# An antibody Fv against a Burkholderiaceae exported protein

A methionine sits just past two consecutive prolines, where a loop turns into a strand, and it has another methionine close by on either side. It is the landmark of this site on the target, an exported protein from Burkholderiaceae.

Target sequence: MKTCFRAVVVSCAMATIAMPALAGGDMPGMNAGGATMSASNATLTDAEVKAIDAGRRLVTLKHGALDNIGMPPMTMAFKAGDAAMIPPLHVGDKVRVRVENVNGTLTIVKLVKRP

Starting Fv: VH: QVQLVESGGGVVQPGRSLRLSCAASGFTFKFSNFHWVRQAPGKGLEWVAVILINPGSTYSVDSVKGRFTISRDNSKNTLFLQMNSLRAEDTAVYYCAKQNYDKDEPPHIDVWGQGTTVTVSS VL: QSVLTQPPSVSAAPGQKVTISCSGSSSNADYQVWSWYQQLPGTAPKLLIYDATKRASGIPDRFSGSKSGTSTTLGITGLQTGDEADYYCGTVDYITSVAVFGGGTKLTVL

The two are predicted to dock like this:
């Protein structure tokens, strides 16, 4: 028995905020208050740290799709955009990252740990 | 079907140059690391160089540093090895090789070309 | 300096079993994942085993791999004359992708 899928649209109406907190509206769009939100918050990708080379500022990530650069899920090393990203990291850490092409080098420009 | 086809080998005198090419097909070229591996007559495999997905990242064995340059053209699915200042000890079959890129698999070389022969003799 | 050590040769009769060892030197702490390659006479190398124990596509199950500490072993059972080849172990670095191969083992089937 399975005649129906409910796409429960969580009214991503929250994405349409609307709200003053988001200047009336927002969805994918951010109002003035959401201008900082457009700084790519929606493009972080889950990953796992597989190796670290602090001397070369490289971190090997087993990562999900990096849609902003058209990269499928894989495991590869990336340059850390800020050397300060590296000391808190340990092999096995679960993270969320954004990778961008910075002057021809695929670079981690944002990294946060996941619980 | 994944294929790698080397070309550009030949007989040259010491001190000359050769440029090897490796034409690739059957996979997404830009999402792979590539290696050159050589084998002197009657000898084992010797790793020569690697070029990574991340542009400009290359590594090579010390004996070829400053003489050999690995490069790639992602628009043409082609790997290159520029070999300058060739020496008799560079005489070998040169293989191009593809590294896996699968998310869940540790790195390994998974596909080899048939090789192209470089002979350096007076 | 990374070195992978293999015996230079092994031999066995058809139908028998052979093992080929590969061990890292004390300077090989970064090489944790091994592959095995077969090179038949006059041909390019072919992947047999990756991640120390996993068979590549199309490789029969009489080829096997195992690991212990700093070493790995290729096993071949039901030996056939067509298995006469050179066998190489190898590693690829997780960061740089620099690869290292063993010196090779010549298998003779008598």
């Amino acid at each position: 028995m399975k005649t129906c899928f409910r796409a429960v649209v969580v009214s991503c109406a929250m994405a349409t905020i609307a709200m003053p907190a988001l200047a009336g509206g927002d969805m994918p769009g951010m109002n003035a208050g959401g201008a900082t939100m457009s700084a790519s918050n929606a493009t972080l990708t889950d990953a796992e740290v597989k190796a670290i080379d602090a001397g070369r500022r490289l971190v090997t990530l087993k990562h999900g799709a990096l849609d902003n650069i058209g990269m499928p899920p894989m495991t590869m090393a990336f340059k850390a955009g800020d050397a300060a990203m590296i000391p808190p990291l340990h092999v096995g850490d679960k993270v969320r990252v954004r990778v961008e092409n910075v002057n021809g080098t695929l670079t981690i420009v944002k990294l946060v740990k996941r619980p | 079907q994944v294929q790698l086809v080397e070309s550009g080998g030949g007989v040259v005198q010491p001190g000359r140059s050769l440029r090897l090419s490796c034409a690739a097909s059957g996979f997404t070229f830009k999402f792979s690391n590539f290696h050159w591996v050589r084998q002197a007559p009657g000898k084992g495999l010797e790793w020569v160089a690697v070029i990574l997905i991340n542009p400009g990242s290359t590594y090579s064995v010390d004996s070829v540093k400053g003489r050999f340059t690995i490069s790639r053209d992602n628009s043409k699915n082609t790997l290159f090895l520029q070999m300058n200042s060739l020496r008799a000890e560079d005489t070998a079959v040169y293989y191009c090789a593809k590294q896996n890129y699968d998310k869940d698999e540790p790195p390994h070389i998974d596909v080899w070309g048939q090789g192209t022969t470089v002979t350096v003799s007076s | 300096q990374s070195v992978l050590t293999q015996p230079p040769s092994v031999s066995a009769a058809p139908g028998q079993k052979v093992t080929i060892s590969c061990s890292g030197s004390s300077s090989n702490a970064d090489y944790q994942v091994w592959s095995w390659y077969q090179q038949l006479p006059g041909t390019a190398p072919k992947l047999l085993i990756y991640d120390a124990t996993k068979r590549a596509s199309g490789i029969p199950d009489r080829f096997s791999g195992s690991k212990s500490g700093t070493s790995t072993t290729l096993g071949i059972t039901g030996l056939q004359t067509g298995d006469e080849a050179d066998y190489y172990c190898g590693t690829v670095d997780y960061i740089t992708s620099v690869a290292v191969f063993g010196g090779g083992t010549k298998l003779t089937v008598l």

The structures and effects on binding described here are a prediction model's presumably reasonable guesses, and none has been measured. HC and LC mark the binder's heavy and light chains, each numbered sequentially.

That methionine is target M74, and HC F31 lies against it and its neighbours M71 and P72. HC I53 covers target M76, HC N54 reaches target L106, and LC residues 94 to 96 rest on the target's K50 to T60 segment. Each mutant is compared with the template, the best design so far.

## The heavy chain around target M74 and L106

HC N54Y with HC Y101W is a poorer predicted binder than the start. The new tyrosine keeps the hydrogen bond to the target L106 backbone, and the tryptophan lies on target P72 and M74, where HC Y101 only grazed M74 and T75. HC K103 now has its charge near target K62, a possible repulsion, but the contacts otherwise leave the loss unexplained.

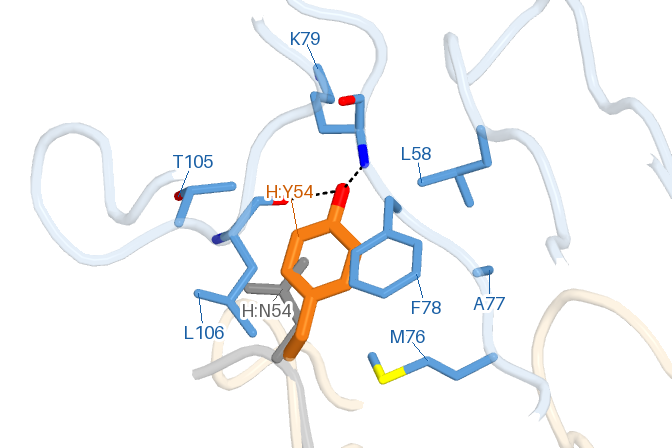
HC N54Y near target M76, T105 and L106, with the old side chain gray, the new one orange and target residues blue. These views use one predicted model apiece and draw its polar contacts as dashes; the text follows the consensus of the predictions, so the two can differ.

With HC F31R and HC P55N, predicted binding is far weaker. The mutant cannot be placed reliably, so there are no new contacts to read. HC P55 only brushed target G104, whereas HC F31 covered a nonpolar patch that probably suits arginine poorly. Losing the proline could also loosen CDR-H2.

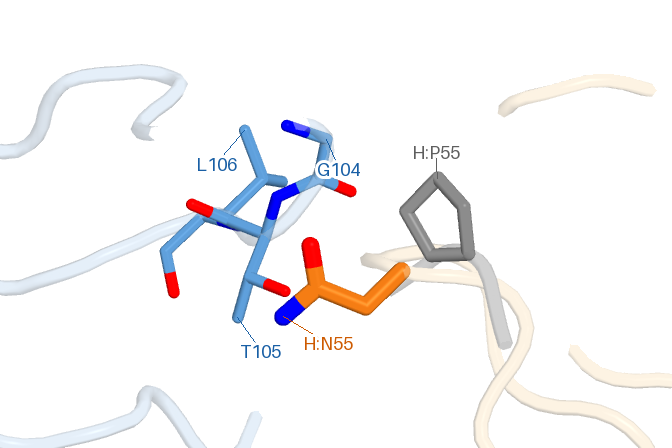
HC P55N, laid onto the template's pose, beside target G104, T105 and L106.

## The light chain along target K50 to T60

The pair LC Y94L and LC I95L is predicted to bind far better and becomes the template. LC 94 trades packing against target K50 and T60 for A51, keeping its backbone hydrogen bond to T60, while LC 95 keeps the same neighbours. Leucine may fit position 94 more comfortably than a ring, though neither mutation is tested alone. The gain comes despite a lost salt bridge between HC D104 and target K62.

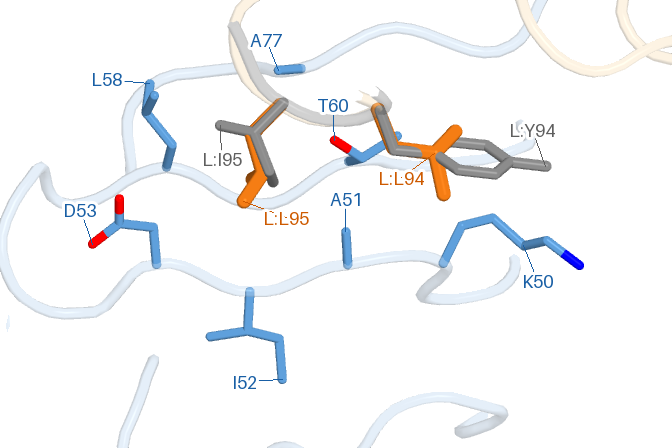
LC Y94L and I95L against target K50, A51, L58 and T60.

Adding LC Y31R and the reversion LC L95I gives stronger predicted binding, and both are carried forward. The tyrosine touched target A51 and V91 and bonded to the I52 backbone; arginine instead forms a salt bridge with target D53, albeit near the positive R56. Isoleucine extends its contacts to target V59, and LC T96 settles against target R56. Either the charge pairing or the fuller packing could be responsible.

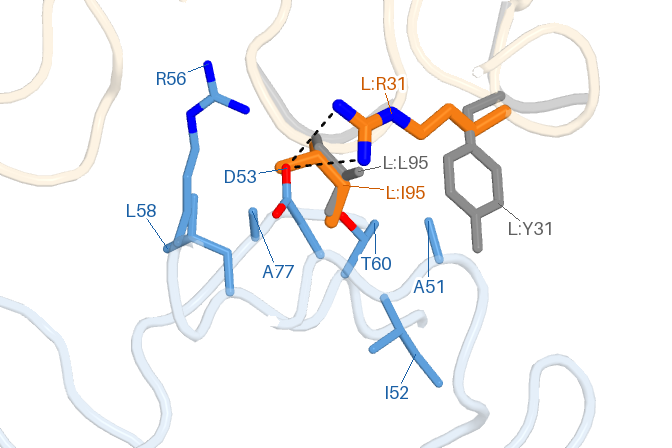
LC Y31R and L95I near target I52, D53, R56 and L58.

HC P55L with LC R31K is far inferior by the score. Leucine makes firmer contact with target G104, but lysine bonds to the target I52 backbone in place of the D53 salt bridge, and LC I95 loses target V59. A positive charge alone may not be enough, or CDR-H2 may depend on its proline.

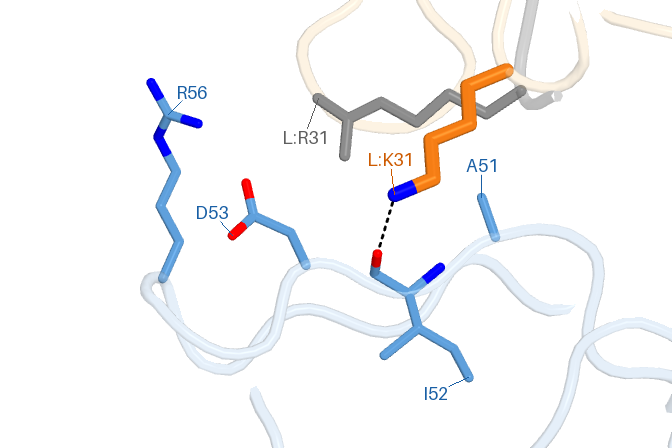
LC R31K beside target I52, D53 and R56.

## CDR-H2 and CDR-L3 near target L106 and R56

Predicted binding is much weaker with HC N54S and LC T96S. The HC serine preserves both the packing and the hydrogen bond at target L106. The LC serine, lacking threonine's methyl group, hardly reaches target R56, and HC K103 comes away from target K62. These modest changes only partly explain so large a drop.

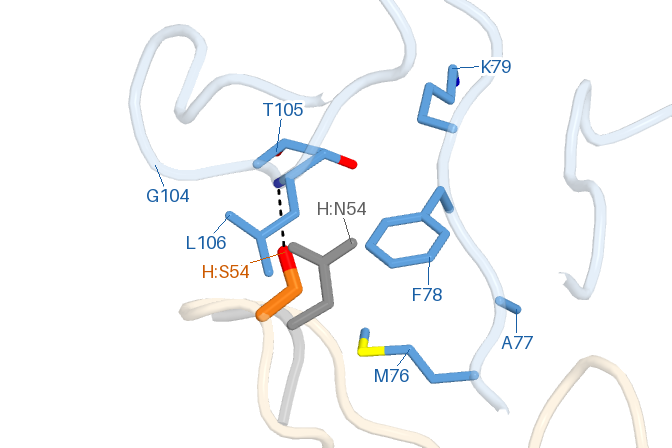
HC N54S near target M76, T105 and L106.

The mutant carrying HC Y59V and LC I95V is predicted to bind worse. HC 59 loses its glancing contact with target R56 and L58, and the shorter LC side chain no longer reaches target I52 or V59. Together they plausibly leave this area underfilled.

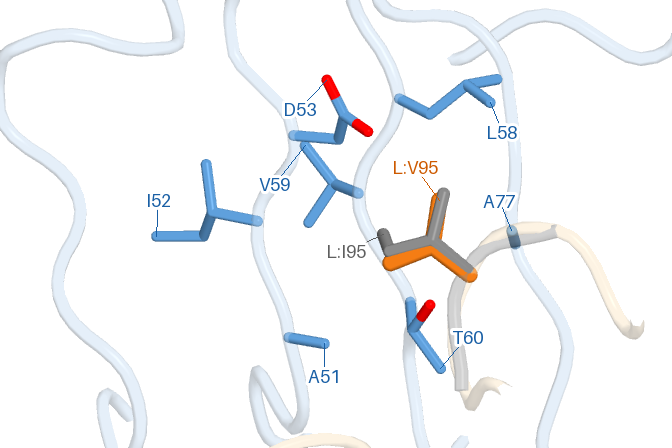
LC I95V among target A51, I52, L58 and V59.

## CDR-H3 and CDR-L3 around target T75

HC Y101F with LC L94F makes a much poorer predicted binder. HC 101 largely withdraws from target M74, while the LC ring leaves target A51 for K50, T60 and T75. The pose shifts and HC K103 loses target K62, so the ring may be gaining its contacts at the expense of the overall fit.

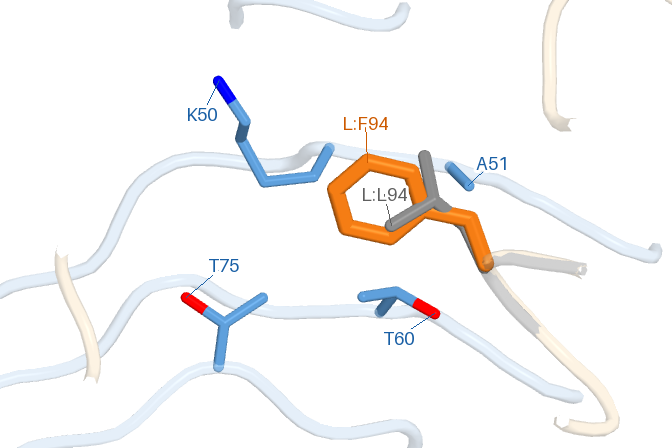
LC L94F beside target K50, A51, T60 and T75.

HC Y101L with HC D102S is superior by the score and becomes the template. Leucine stays on target M74 and adds a main-chain hydrogen bond with T75, while serine, like the aspartate before it, only skims the surface. HC K103 gains contact with target H63 and a main-chain bond with P73, and HC P107 meets target T75. The smaller pair probably lets CDR-H3 lie closer along the target's backbone.

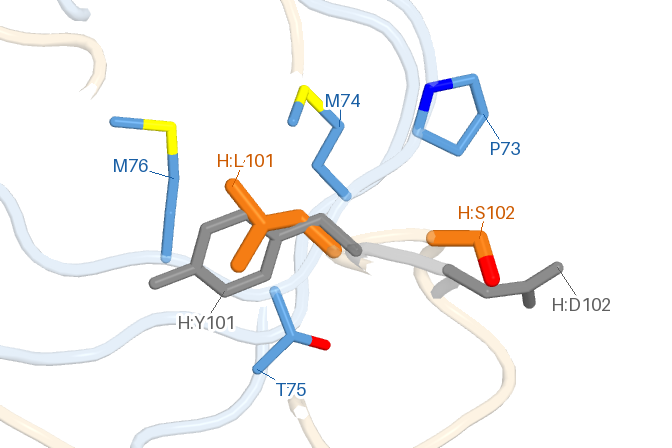
HC Y101L and D102S along target P73, M74, T75 and M76.

Combining HC Y59N with LC L94Y weakens predicted binding. Asparagine lacks even the light target contact of HC Y59. The LC tyrosine keeps target A51 and adds K50, T60 and T75, but HC P107 loses target T75 and HC K103 its bond with target P73. A ring here may compete with CDR-H3 for room.

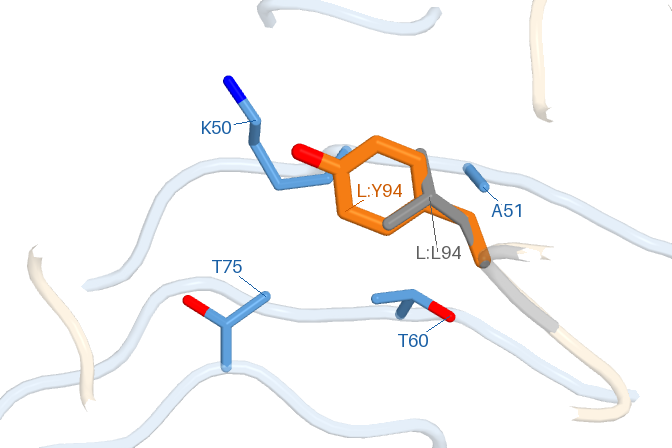
LC L94Y against target K50, A51, T60 and T75.

## The pocket at target L58 and the heavy-chain contacts

HC F31I with LC I95M is predicted to bind much worse. Isoleucine holds target P72 and M74 but misses M71, and the same CDR-H3 contacts with target P73 and T75 disappear. Methionine touches everything LC I95 did, although its flexibility could carry a cost.

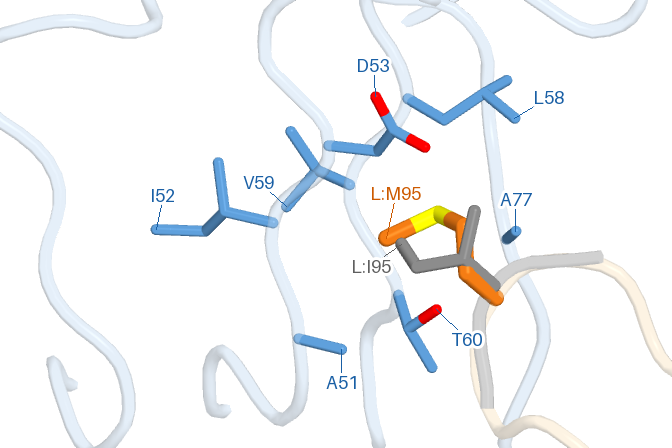
LC I95M among target I52, D53, L58 and V59.

For HC K103T with LC I95F, predicted binding is far weaker. Threonine gives up target K62, H63 and the main-chain bond with P73, and phenylalanine loses target V59. The pose shifts, and the backbone bonds from HC L101 to target T75 and from LC L94 to target T60 are lost. A shortened HC side chain, an oversized LC ring or both may unseat the Fv.

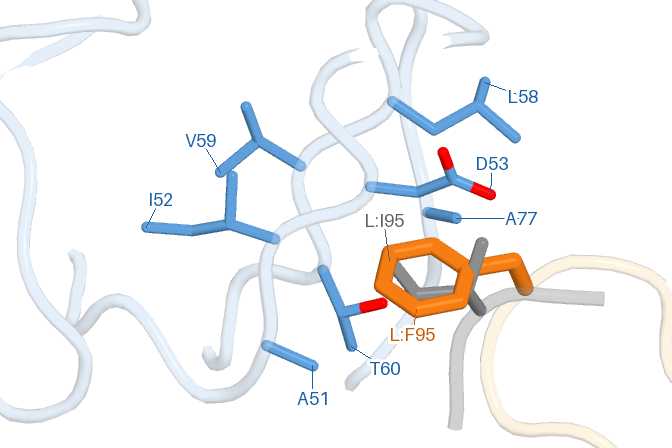
LC I95F beside target A51, I52, L58 and V59.

HC N54L with LC I95N is a far poorer predicted binder. Leucine still touches target L106, but its side chain cannot hydrogen-bond to that backbone. Asparagine bonds to target T60 and the A51 backbone while leaving L58 and V59. Each position seems to receive the chemistry better suited to the other.

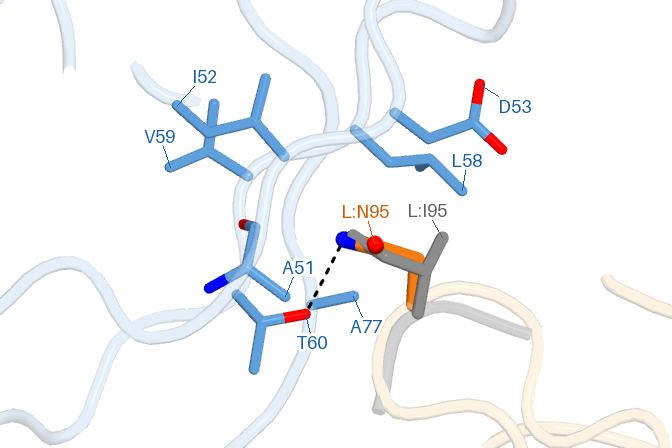
LC I95N near target A51, L58, V59 and T60.

Pairing HC F31L with LC I95T is inferior by the score. Leucine, like isoleucine, falls short of target M71. Threonine bonds to target T60 but keeps only L58 of its former packing partners. CDR-H3 rearranges its backbone bonds and the HC D104 salt bridge to target K62 returns, apparently without making up for the lost nonpolar contact.

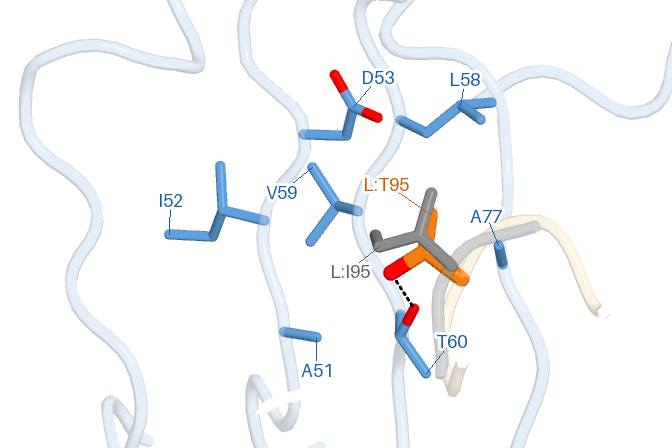
LC I95T beside target I52, L58 and T60.

With HC N54H and LC L94V, the Fv is predicted to bind far worse. Histidine adds target M76 and moves the hydrogen bond from the L106 backbone to that of A77. Valine seems too short for target A51, and HC L101 loses target M74 and T75. New bonds from HC S102 to target T75 and from HC D104 to target K62 do not appear to compensate.

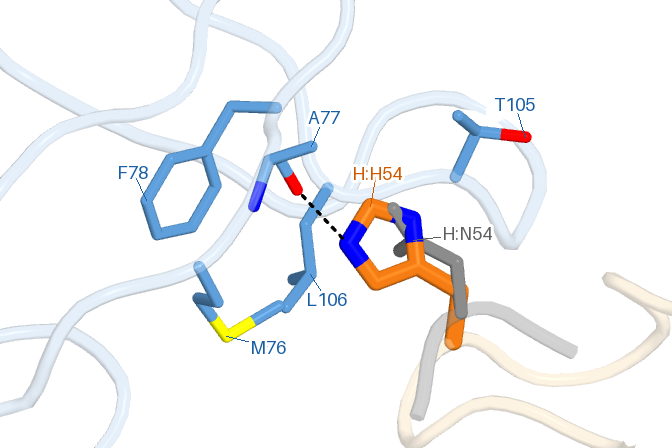
HC N54H near target M76, A77 and L106.

HC S102T with LC I95V leaves predicted binding about the same, and the template stays. HC 102 remains at the fringe of target P73 to T75, and valine again loses target I52 and V59. LC R31 gains packing against target D53, while HC K103 loses its bond with target P73. Valine can apparently be tolerated, which hints that HC Y59V contributed to the earlier loss, though the templates differ.

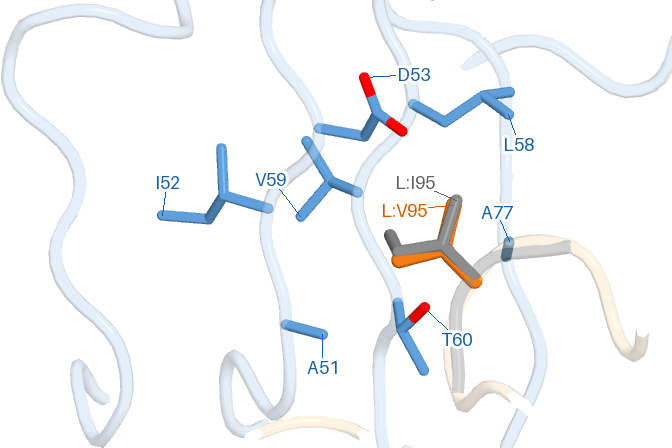
LC I95V against target A51, D53, L58 and V59.

## The whole interface

The best design of the series carries HC Y101L, HC D102S, LC Y31R and LC Y94L. It is a far better predicted binder than the start, and its interface is modelled with confidence.

Final Fv: VH: QVQLVESGGGVVQPGRSLRLSCAASGFTFKFSNFHWVRQAPGKGLEWVAVILINPGSTYSVDSVKGRFTISRDNSKNTLFLQMNSLRAEDTAVYYCAKQNLSKDEPPHIDVWGQGTTVTVSS VL: QSVLTQPPSVSAAPGQKVTISCSGSSSNADRQVWSWYQQLPGTAPKLLIYDATKRASGIPDRFSGSKSGTSTTLGITGLQTGDEADYYCGTVDLITSVAVFGGGTKLTVL

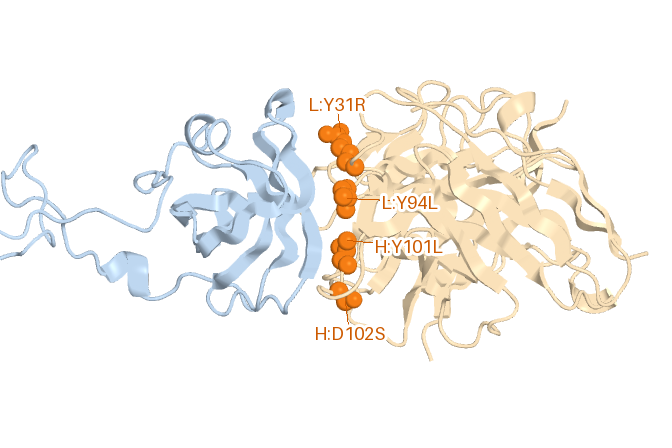
The final complex, with the target pale blue, the binder pale orange and side chains that differ from the start as orange spheres.

Because the mutations come in pairs, preferences at single positions are inferences. On the methionine-rich side, the predictions favor phenylalanine at HC 31 to span target M71, P72 and M74, and asparagine at HC 54 to bond to the target L106 backbone, with HC P55 beside it. HC I53 covers target M76 but is never varied. In CDR-H3 they favor leucine at 101, a small hydroxyl side chain at 102 and lysine at 103, with main-chain bonds to target P73 and T75.

On the light-chain side they favor arginine at LC 31 facing target D53, leucine at LC 94 on target A51, and threonine at LC 96 on target R56. LC 95 suits a branched aliphatic side chain, with isoleucine reaching target V59 where leucine and valine do not. The predictions argue against rings at LC 94 or 95, polar residues or methionine at LC 95, and trimming HC F31 or HC Y59. Throughout, they favor snug nonpolar packing with backbone hydrogen bonds over extra bulk or a salt bridge to target K62.